Mutation trials on a minibinder against a bacterial MPN domain-containing protein

The target is a bacterial MPN domain-containing protein, possibly one domain of it: MQHFTDEERGVIAQALEILERKLQGTTVLESPEAVRCYLRLQLGAESNEHFGMLFLDAKHRVLSFKRLFQGSIDSASVYPRVVVQEALACNAAAAIAVHNHPSGCVEPSRADSHLTAKLKDALSLVDVRLIDHIVVGTSRSYSFAESGLL

The starting minibinder is: SSSPLVVRVMIALFEILLLIERDPRKRERIRRSYDAYKRYVERGDEDGVTRQRLAFFERVRRQ

Here is the predicted structure of the unmutated complex.
């Protein structure tokens, strides 16, 4: 977007189009490594903070990936109502939250932890399990679930 | 010439597709494309890198 060349934007767009089509079919994203790699591709190269949701069905097949917010990502900028609306619109049974740190430092803040808890509670009221919250950079990622914080 | 970001994106795409593609024939075609791409990148053959990327996108689009 902001600092990408036309070539870079075109390649990213085509790669994501292929993956969305392939993942929305009957494909199950079984490995945590595949999930992390996919989410890094989605947001890891963004020059500003973005927040998105990967929505899954009951068998953890990918239903959709939605970029929902951008700018400083915290509890004041991420609206659970919007996240819940999108989850219901695609009949999600589970979800993974993701946002990027443009710096490449993927350690979560206290604000990220508060946001994670808030989203987990909101989604649970409509029977959507928040499986994880992943913070991504271009080459690294951090998982709340893997760290015991979800 | 392809930027480092473009190369990284393509490598990520190939690796994800190899993890999720269940059809052995499609997976083998992806693997051959990835091997060729890596070979061009390793050799510094920028025209080969670009041609392999474009050919791969076209092939996948038709599937």
């Amino acid at each position: 977007m902001q600092h990408f060349t036309d070539e870079e934007r075109g390649v990213i767009a085509q790669a994501l189009e292929i993956l969305e089509r392939k993942l929305q079919g009957t494909t199950v994203l079984e490995s945590p490594e595949a999930v992390r790699c996919y989410l890094r591709l989605q947001l890891g190269a963004e020059s500003n903070e973005h927040f998105g949701m990967l929505f899954l069905d009951a068998k953890h097949r990918v239903l959709s990936f939605k970029r929902l917010f951008q700018g400083s990502i915290d509890s004041a900028s991420v609206y659970p109502r919007v996240v819940v609306q999108e989850a219901l619109a695609c009949n999600a049974a589970a979800a993974i939250a993701v946002h990027n740190h443009p710096s490449g430092c993927v350690e979560p803040s206290r604000a990220d932890s508060h946001l994670t808890a808030k989203l987990k509670d909101a989604l649970s009221l409509v029977d959507v399990r928040l499986i994880d919250h992943i913070v991504v950079g271009t080459s690294r990622s951090y998982s709340f679930a893997e760290s015991g914080l979800l | 010439s392809s930027s480092p970001l473009v190369v990284r994106v393509m490598i990520a795409l190939f690796e994800i597709l190899l993890l999720i593609e269940r059809d052995p024939r499609k997976r083998e075609r992806i693997r051959r494309s990835y091997d060729a791409y890596k070979r061009y990148v390793e050799r510094g053959d920028e025209d080969g890198v670009t041609r392999q990327r474009l050919a791969f996108f076209e092939r996948v689009r038709r599937q």

All structures here, and all verdicts on binding, are computed rather than measured.

The Arg22His variant, set against the starting design, is predicted to be an equivalent binder. Arg22, in a binder loop, forms a salt bridge with target Glu30, while histidine finds no lasting partner, so that bridge seems to add little. The starting design remains the current lead.

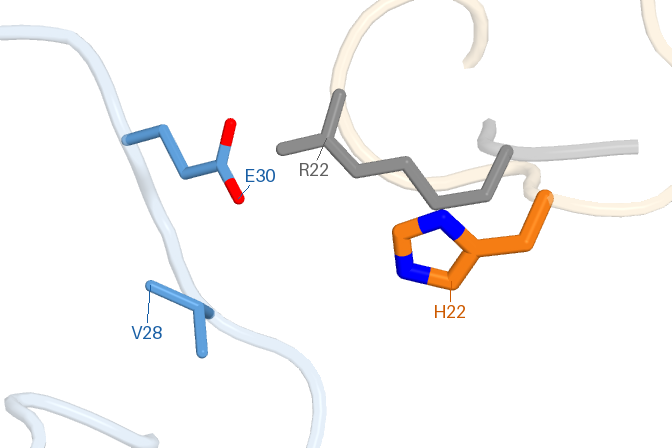
Arg22His, with the old side chain in gray, the new one in orange, and target Val28 and Glu30 in blue. Here and below, any dashes link polar atoms that lie close in one sampled model; the text goes by what most predictions agree on, which may be fewer bonds.

In this binder, Met10Trp with Arg61Asp reduces predicted binding. On helix 1, Met10 touches only target Val11; tryptophan hydrogen-bonds to that residue's backbone and also covers target Gln14, Ala15 and Ile18. On helix 3, Asp61 gains a salt bridge to target Arg21, but binder Arg53 loses its own to target Glu7. The new contacts may come at the expense of better ones, and the pair is dropped.

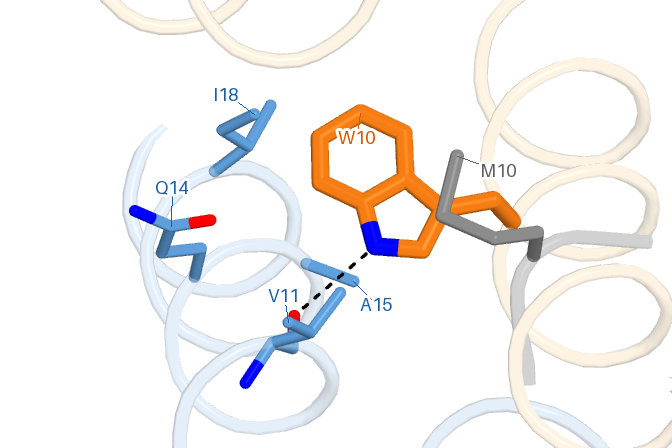
Met10Trp beside target Val11, Gln14, Ala15 and Ile18.

Swapping in Phe57Glu is expected to leave an equally good binder. The helix 3 ring lies across target Val11, Gln14 and Ile18, whereas glutamate keeps only Gln14. The ring appears dispensable in this design, but the current lead is unchanged.

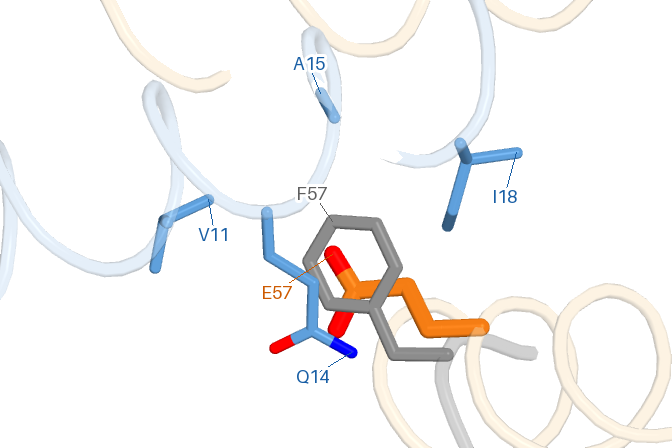
Phe57Glu with target Val11, Gln14, Ala15 and Ile18.

The Leu5Ala variant is a stronger predicted binder and becomes the current lead. Near the start of helix 1, leucine touches target Phe4, Glu8 and Ala45, while alanine reaches only Phe4. Binder Glu21 also loses its salt bridge to target Lys22. Lost contacts do not explain a gain, though a bulky hydrophobic group may sit poorly beside the target's charged Glu8.

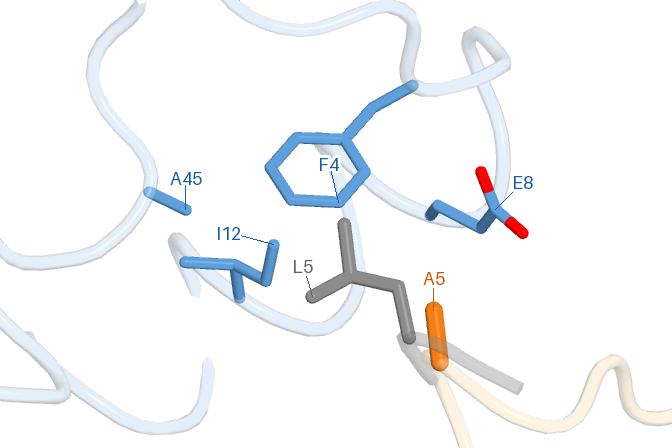
Leu5Ala among target Phe4, Glu8, Ile12 and Ala45.

Leu17Phe with Arg61Tyr sharply reduces computed binding. On helix 1, phenylalanine keeps leucine's contacts with target Leu19 and Lys22 and adds Ile18. Binder position 61 trades a hydrogen bond to target Gln14 for contact with Lys22. The binder shifts, and its Arg53 and Phe57 leave target Val11, suggesting that one or both new rings fit only by displacing it.

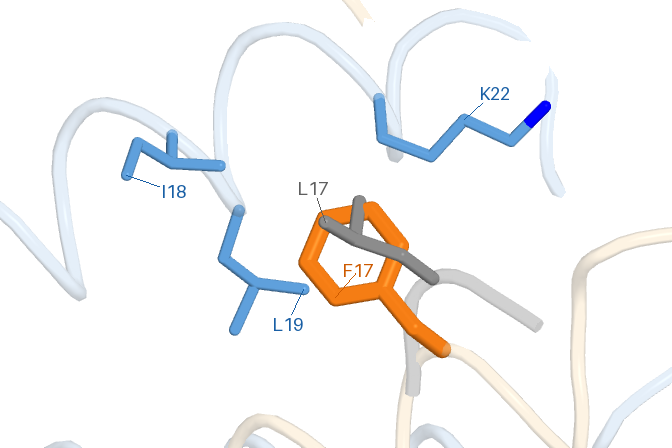
Leu17Phe beside target Ile18, Leu19 and Lys22.

Swapping in Ala5Leu and Val49Ile is predicted to leave a weaker binder. The restored leucine again touches target Glu8 as well as Phe4, while position 49 on helix 3 makes no stable contact either way. Given the earlier gain from Leu5Ala alone, leucine is the likelier cause, and Ala5 stays.

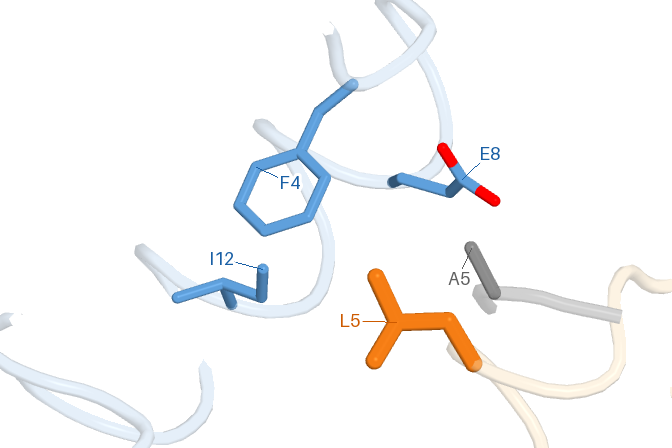
Ala5Leu with target Phe4, Glu8 and Ile12.

The variant with Leu19Glu and Glu21Leu, set against the current lead, is a stronger binder in the predictions, and both mutations are kept. Late in helix 1, binder Leu19 touches only target Ala34. Glutamate also reaches target Ser31 and Glu33 and hydrogen-bonds to the backbone of Glu33 and Ala34. These lie near the start of a target helix, where free backbone NH groups typically welcome a carboxylate. Loop residue Leu21 merely grazes target Lys22, where Glu21 had no lasting contact. Helix capping is a plausible explanation, but the trial does not separate the mutations.

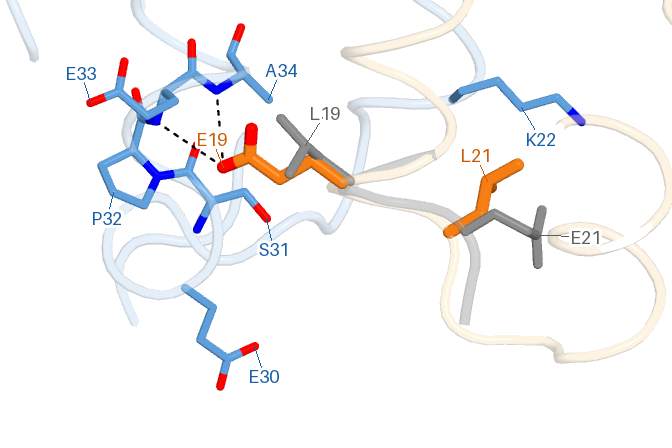
Leu19Glu and Glu21Leu with target Lys22 and Glu30 through Ala34.

In this binder, Leu17His greatly reduces predicted binding. Histidine keeps target Lys22 but loses target Leu19, and other helix 1 residues let go of target Ile12, Tyr38 and Leu41. A polar ring probably suits this hydrophobic patch poorly.

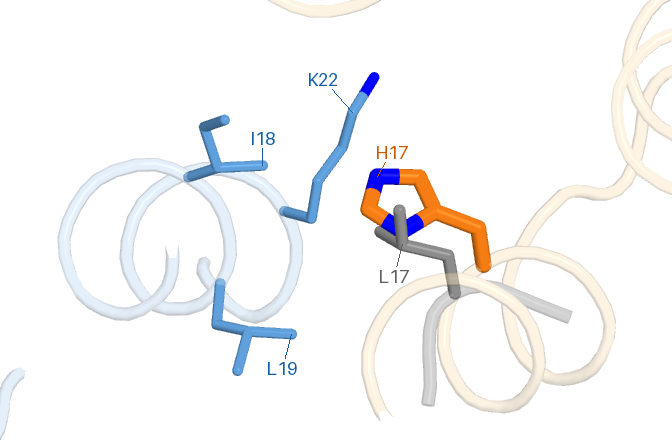
Leu17His beside target Ile18, Leu19 and Lys22.

Swapping in Met10Trp and Glu19Tyr is expected to leave a far weaker binder. Where methionine only brushes target Val11, tryptophan again spreads along the target helix, and again binder Arg53 loses its bridge to target Glu7. Tyr19 touches only target Ala34, without glutamate's backbone hydrogen bonds. Either change could be responsible.

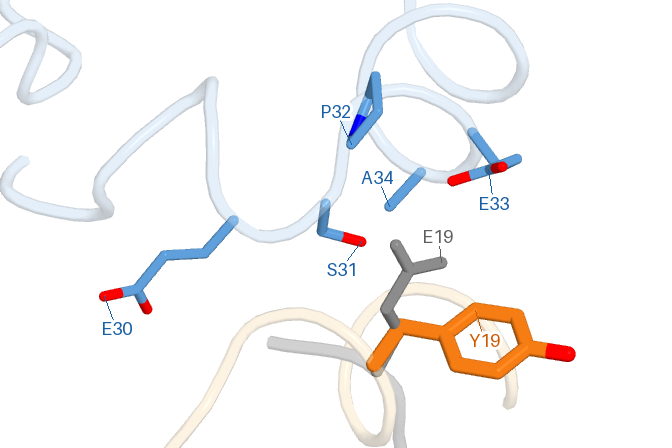
Glu19Tyr with target Glu30 through Ala34.

The Ile16Ala variant is predicted to bind more strongly than the current lead and replaces it. On helix 1, isoleucine contacts target Leu19, Ala34, Cys37 and Tyr38; alanine keeps only Ala34. Its neighbors rearrange, losing some contacts while binder Val9, Leu17 and Ile20 gain target Leu41, Ile18 and Ala34, respectively. Less bulk may let the helix settle more comfortably.

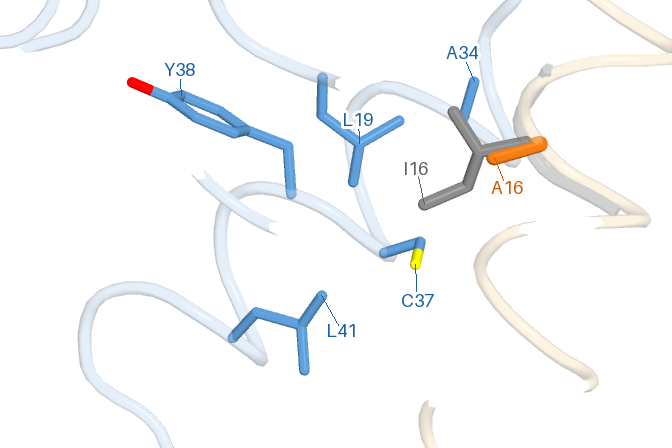
Ile16Ala among target Leu19, Ala34, Cys37, Tyr38 and Leu41.

In this binder, Tyr37Phe does not appreciably alter computed binding and is not kept. Neither ring on helix 2 has a lasting contact with the target, which probably explains why the hydroxyl matters little.

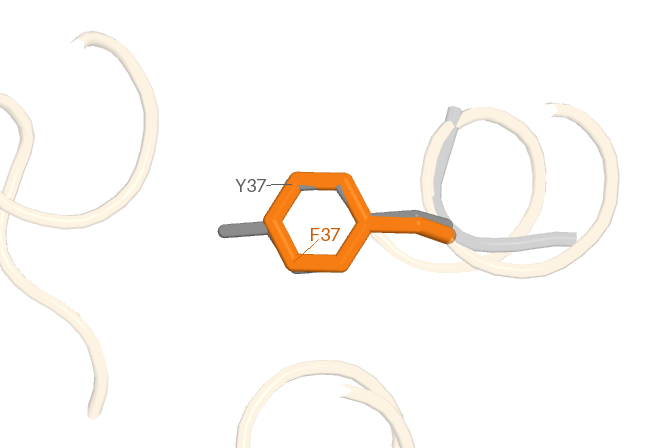
Tyr37Phe, with no target residue near enough to draw.

Swapping in Ile20Tyr leaves a much weaker predicted binder. At the end of helix 1, isoleucine rests against target Lys22, Leu23 and Ala34. Tyrosine hydrogen-bonds to the backbone of target Lys22 and reaches Thr26, but gives up Leu23 and Ala34. The new bond apparently cannot replace that compact hydrophobic fit.

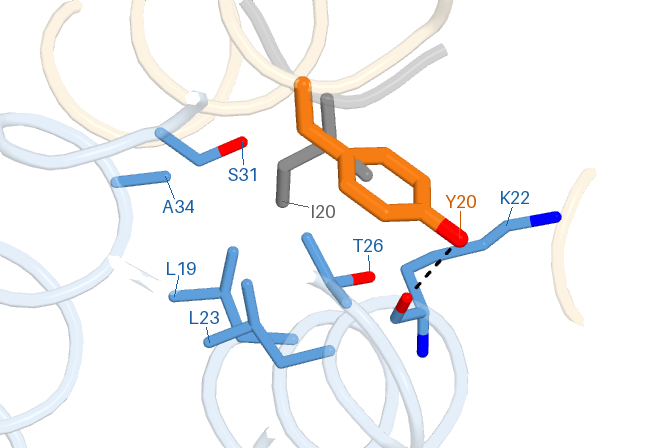
Ile20Tyr near target Lys22, Leu23, Thr26 and Ala34.

The Ala12Pro variant, set against the current lead, is modelled as an equivalent binder and is not adopted. Alanine grazes target Cys37, and proline grazes both Cys37 and Arg40. Proline usually strains a helix, and these light contacts do not explain why helix 1 tolerates it.

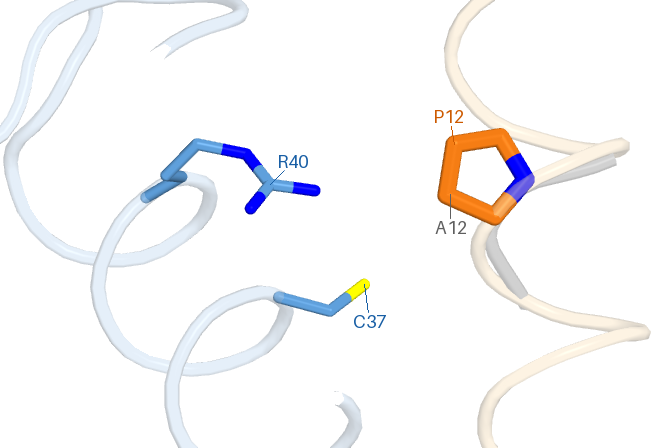
Ala12Pro beside target Cys37 and Arg40.

Ser1Arg with Arg53Val strongly reduces predicted binding. The backbone of the binder's terminal Ser1 hydrogen-bonds to target Glu7, while Arg53 on helix 3 bridges to the same glutamate and leans on target Val11. Neither replacement holds a contact. Releasing Glu7 is a likely cause, though each mutation's share is unknown.

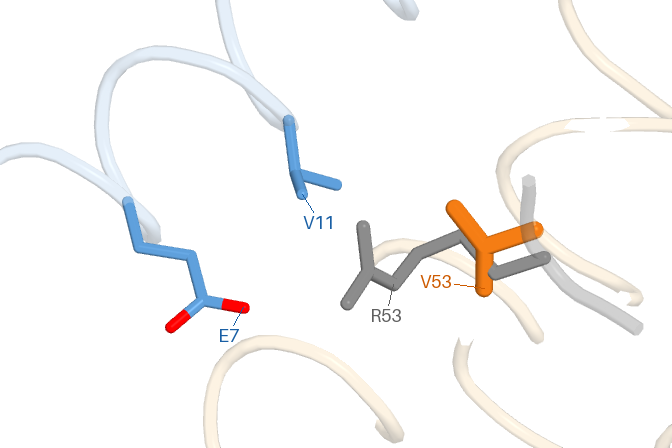
Arg53Val with target Glu7 and Val11.

Swapping in Val6Gln and Ala16Val is expected to leave a far weaker binder. On helix 1, Gln6 keeps valine's contacts with target Glu8 and Val11 but brings a polar group to them. Val16 reaches beyond target Ala34 to Leu19 and Cys37, and binder Ile20 loses Ala34. Renewed crowding would agree with the Ile16Ala result, but glutamine may also contribute.

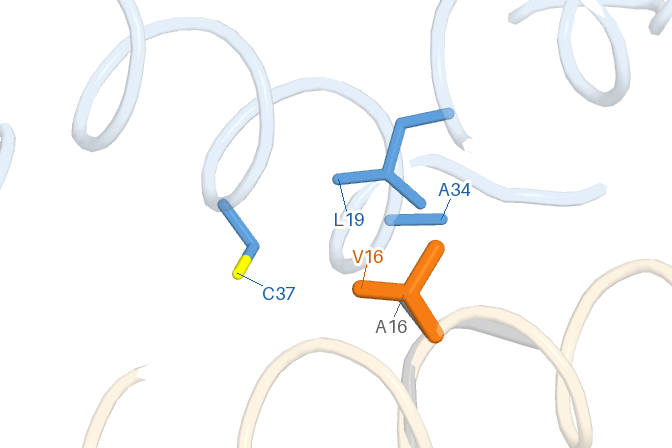
Ala16Val among target Leu19, Ala34 and Cys37.

The variant with Ala5Glu and Leu17Ile is predicted to bind about as well as the current lead, which stands. Glu5 adds target Glu8 to alanine's contact with Phe4, while Ile17 only brushes target Ile18, where leucine rests on Ile18 and Lys22. Unless the effects cancel, position 5 accepts a longer polar residue and position 17 another aliphatic one.

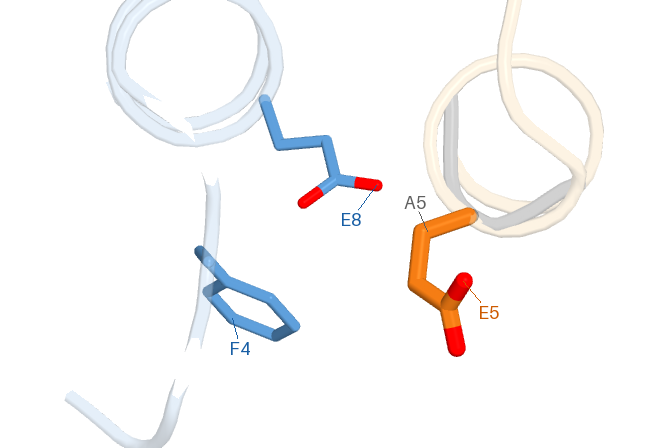
Ala5Glu beside target Phe4 and Glu8.

In this binder, Phe57Asp greatly reduces modelled binding. The ring's contacts with target Val11, Gln14 and Ile18 shrink to a faint touch on Ile18. Glutamate was tolerated here, so losing the ring is an incomplete explanation. Aspartate may be too short to reach target Gln14 or less favorable in a helix, and the two trials also start from different designs.

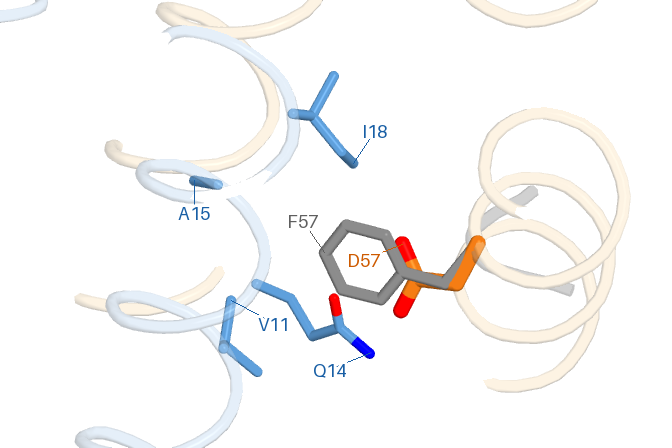
Phe57Asp with target Val11, Gln14, Ala15 and Ile18.

Swapping in Ser3Asn and Glu19Tyr leaves a much weaker predicted binder. In the binder's opening loop, Asn3 preserves serine's hydrogen bond to target Glu8. Tyr19 lies against target Glu33 and Ala34 but loses the bonds to their backbone. Tyrosine is the likelier culprit, having now appeared in two large losses, although never alone.

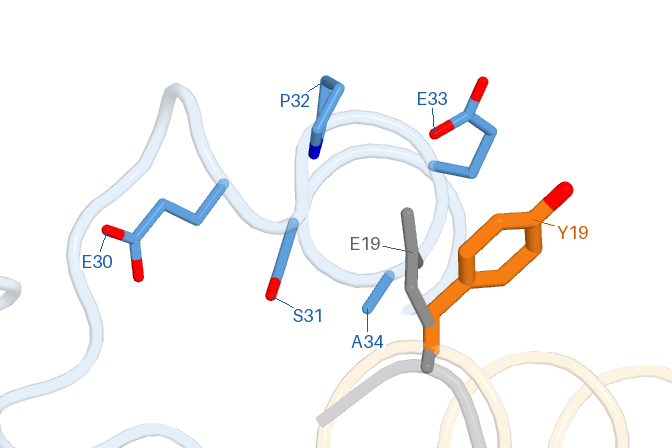
Glu19Tyr beside target Ser31, Pro32, Glu33 and Ala34.

The variant with Ala5Lys and Glu19Asn is computed to be equivalent to the current lead and is not carried forward. Lys5 keeps target Phe4, adds Glu8 and hydrogen-bonds to the backbone of target His3. Asn19 loses target Glu33 but bonds to Ser31 and the backbone of Ala34. Hydrogen bonding may therefore matter more than charge at binder position 19.

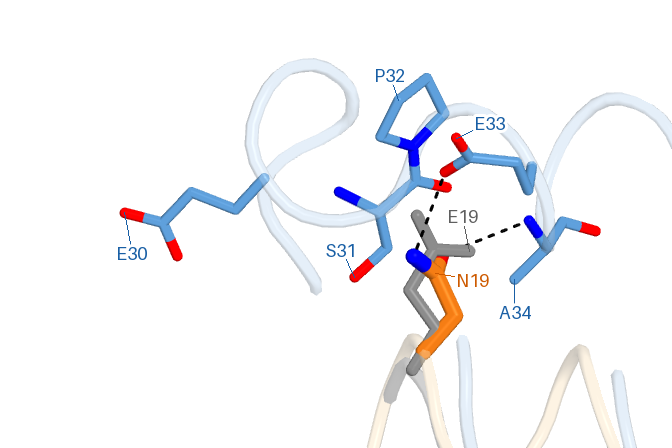
Glu19Asn with target Glu30 through Ala34.

The best design overall carries Leu5Ala, Ile16Ala, Leu19Glu and Glu21Leu, and is predicted to bind far better than the start, with a confidently modelled interface: SSSPAVVRVMIALFEALLEILRDPRKRERIRRSYDAYKRYVERGDEDGVTRQRLAFFERVRRQ

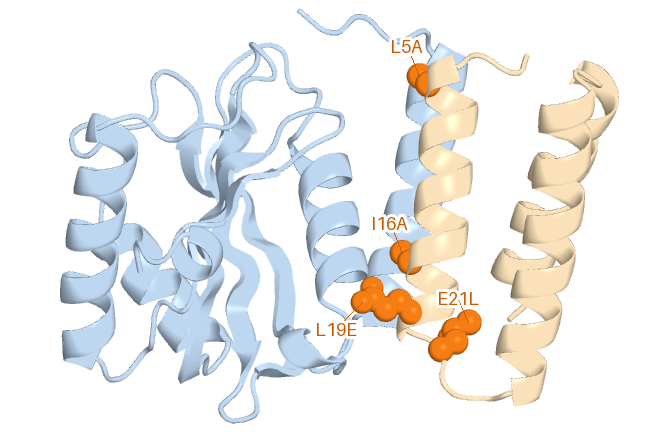
The final complex, with the target in pale blue, the binder in pale orange and the mutated side chains as orange spheres.

The predictions favor a binder whose helix 1 presents modestly sized hydrophobic side chains. Binder Val6, Val9 and Leu13 cover target Val11, Leu41, Ala15, Ile18 and Leu19, though none is tested alone. Binder position 16 does better with alanine than with isoleucine, position 17 appears to need an aliphatic residue, and position 20 prefers isoleucine to tyrosine. Position 5 favors alanine over leucine and seems to tolerate charged residues.

Around that core, the predictions favor glutamate or asparagine at binder position 19, bonding to the target backbone around Ala34. They also favor keeping binder Ser1 and Arg53 on target Glu7, and Phe57 across target Val11, Gln14 and Ile18. They argue against His17, Tyr20 and Asp57 in the binder and, from paired mutations only, against Trp10, Phe17 and Tyr19. On this target, extra contacts from a larger side chain are a poor guide to predicted binding.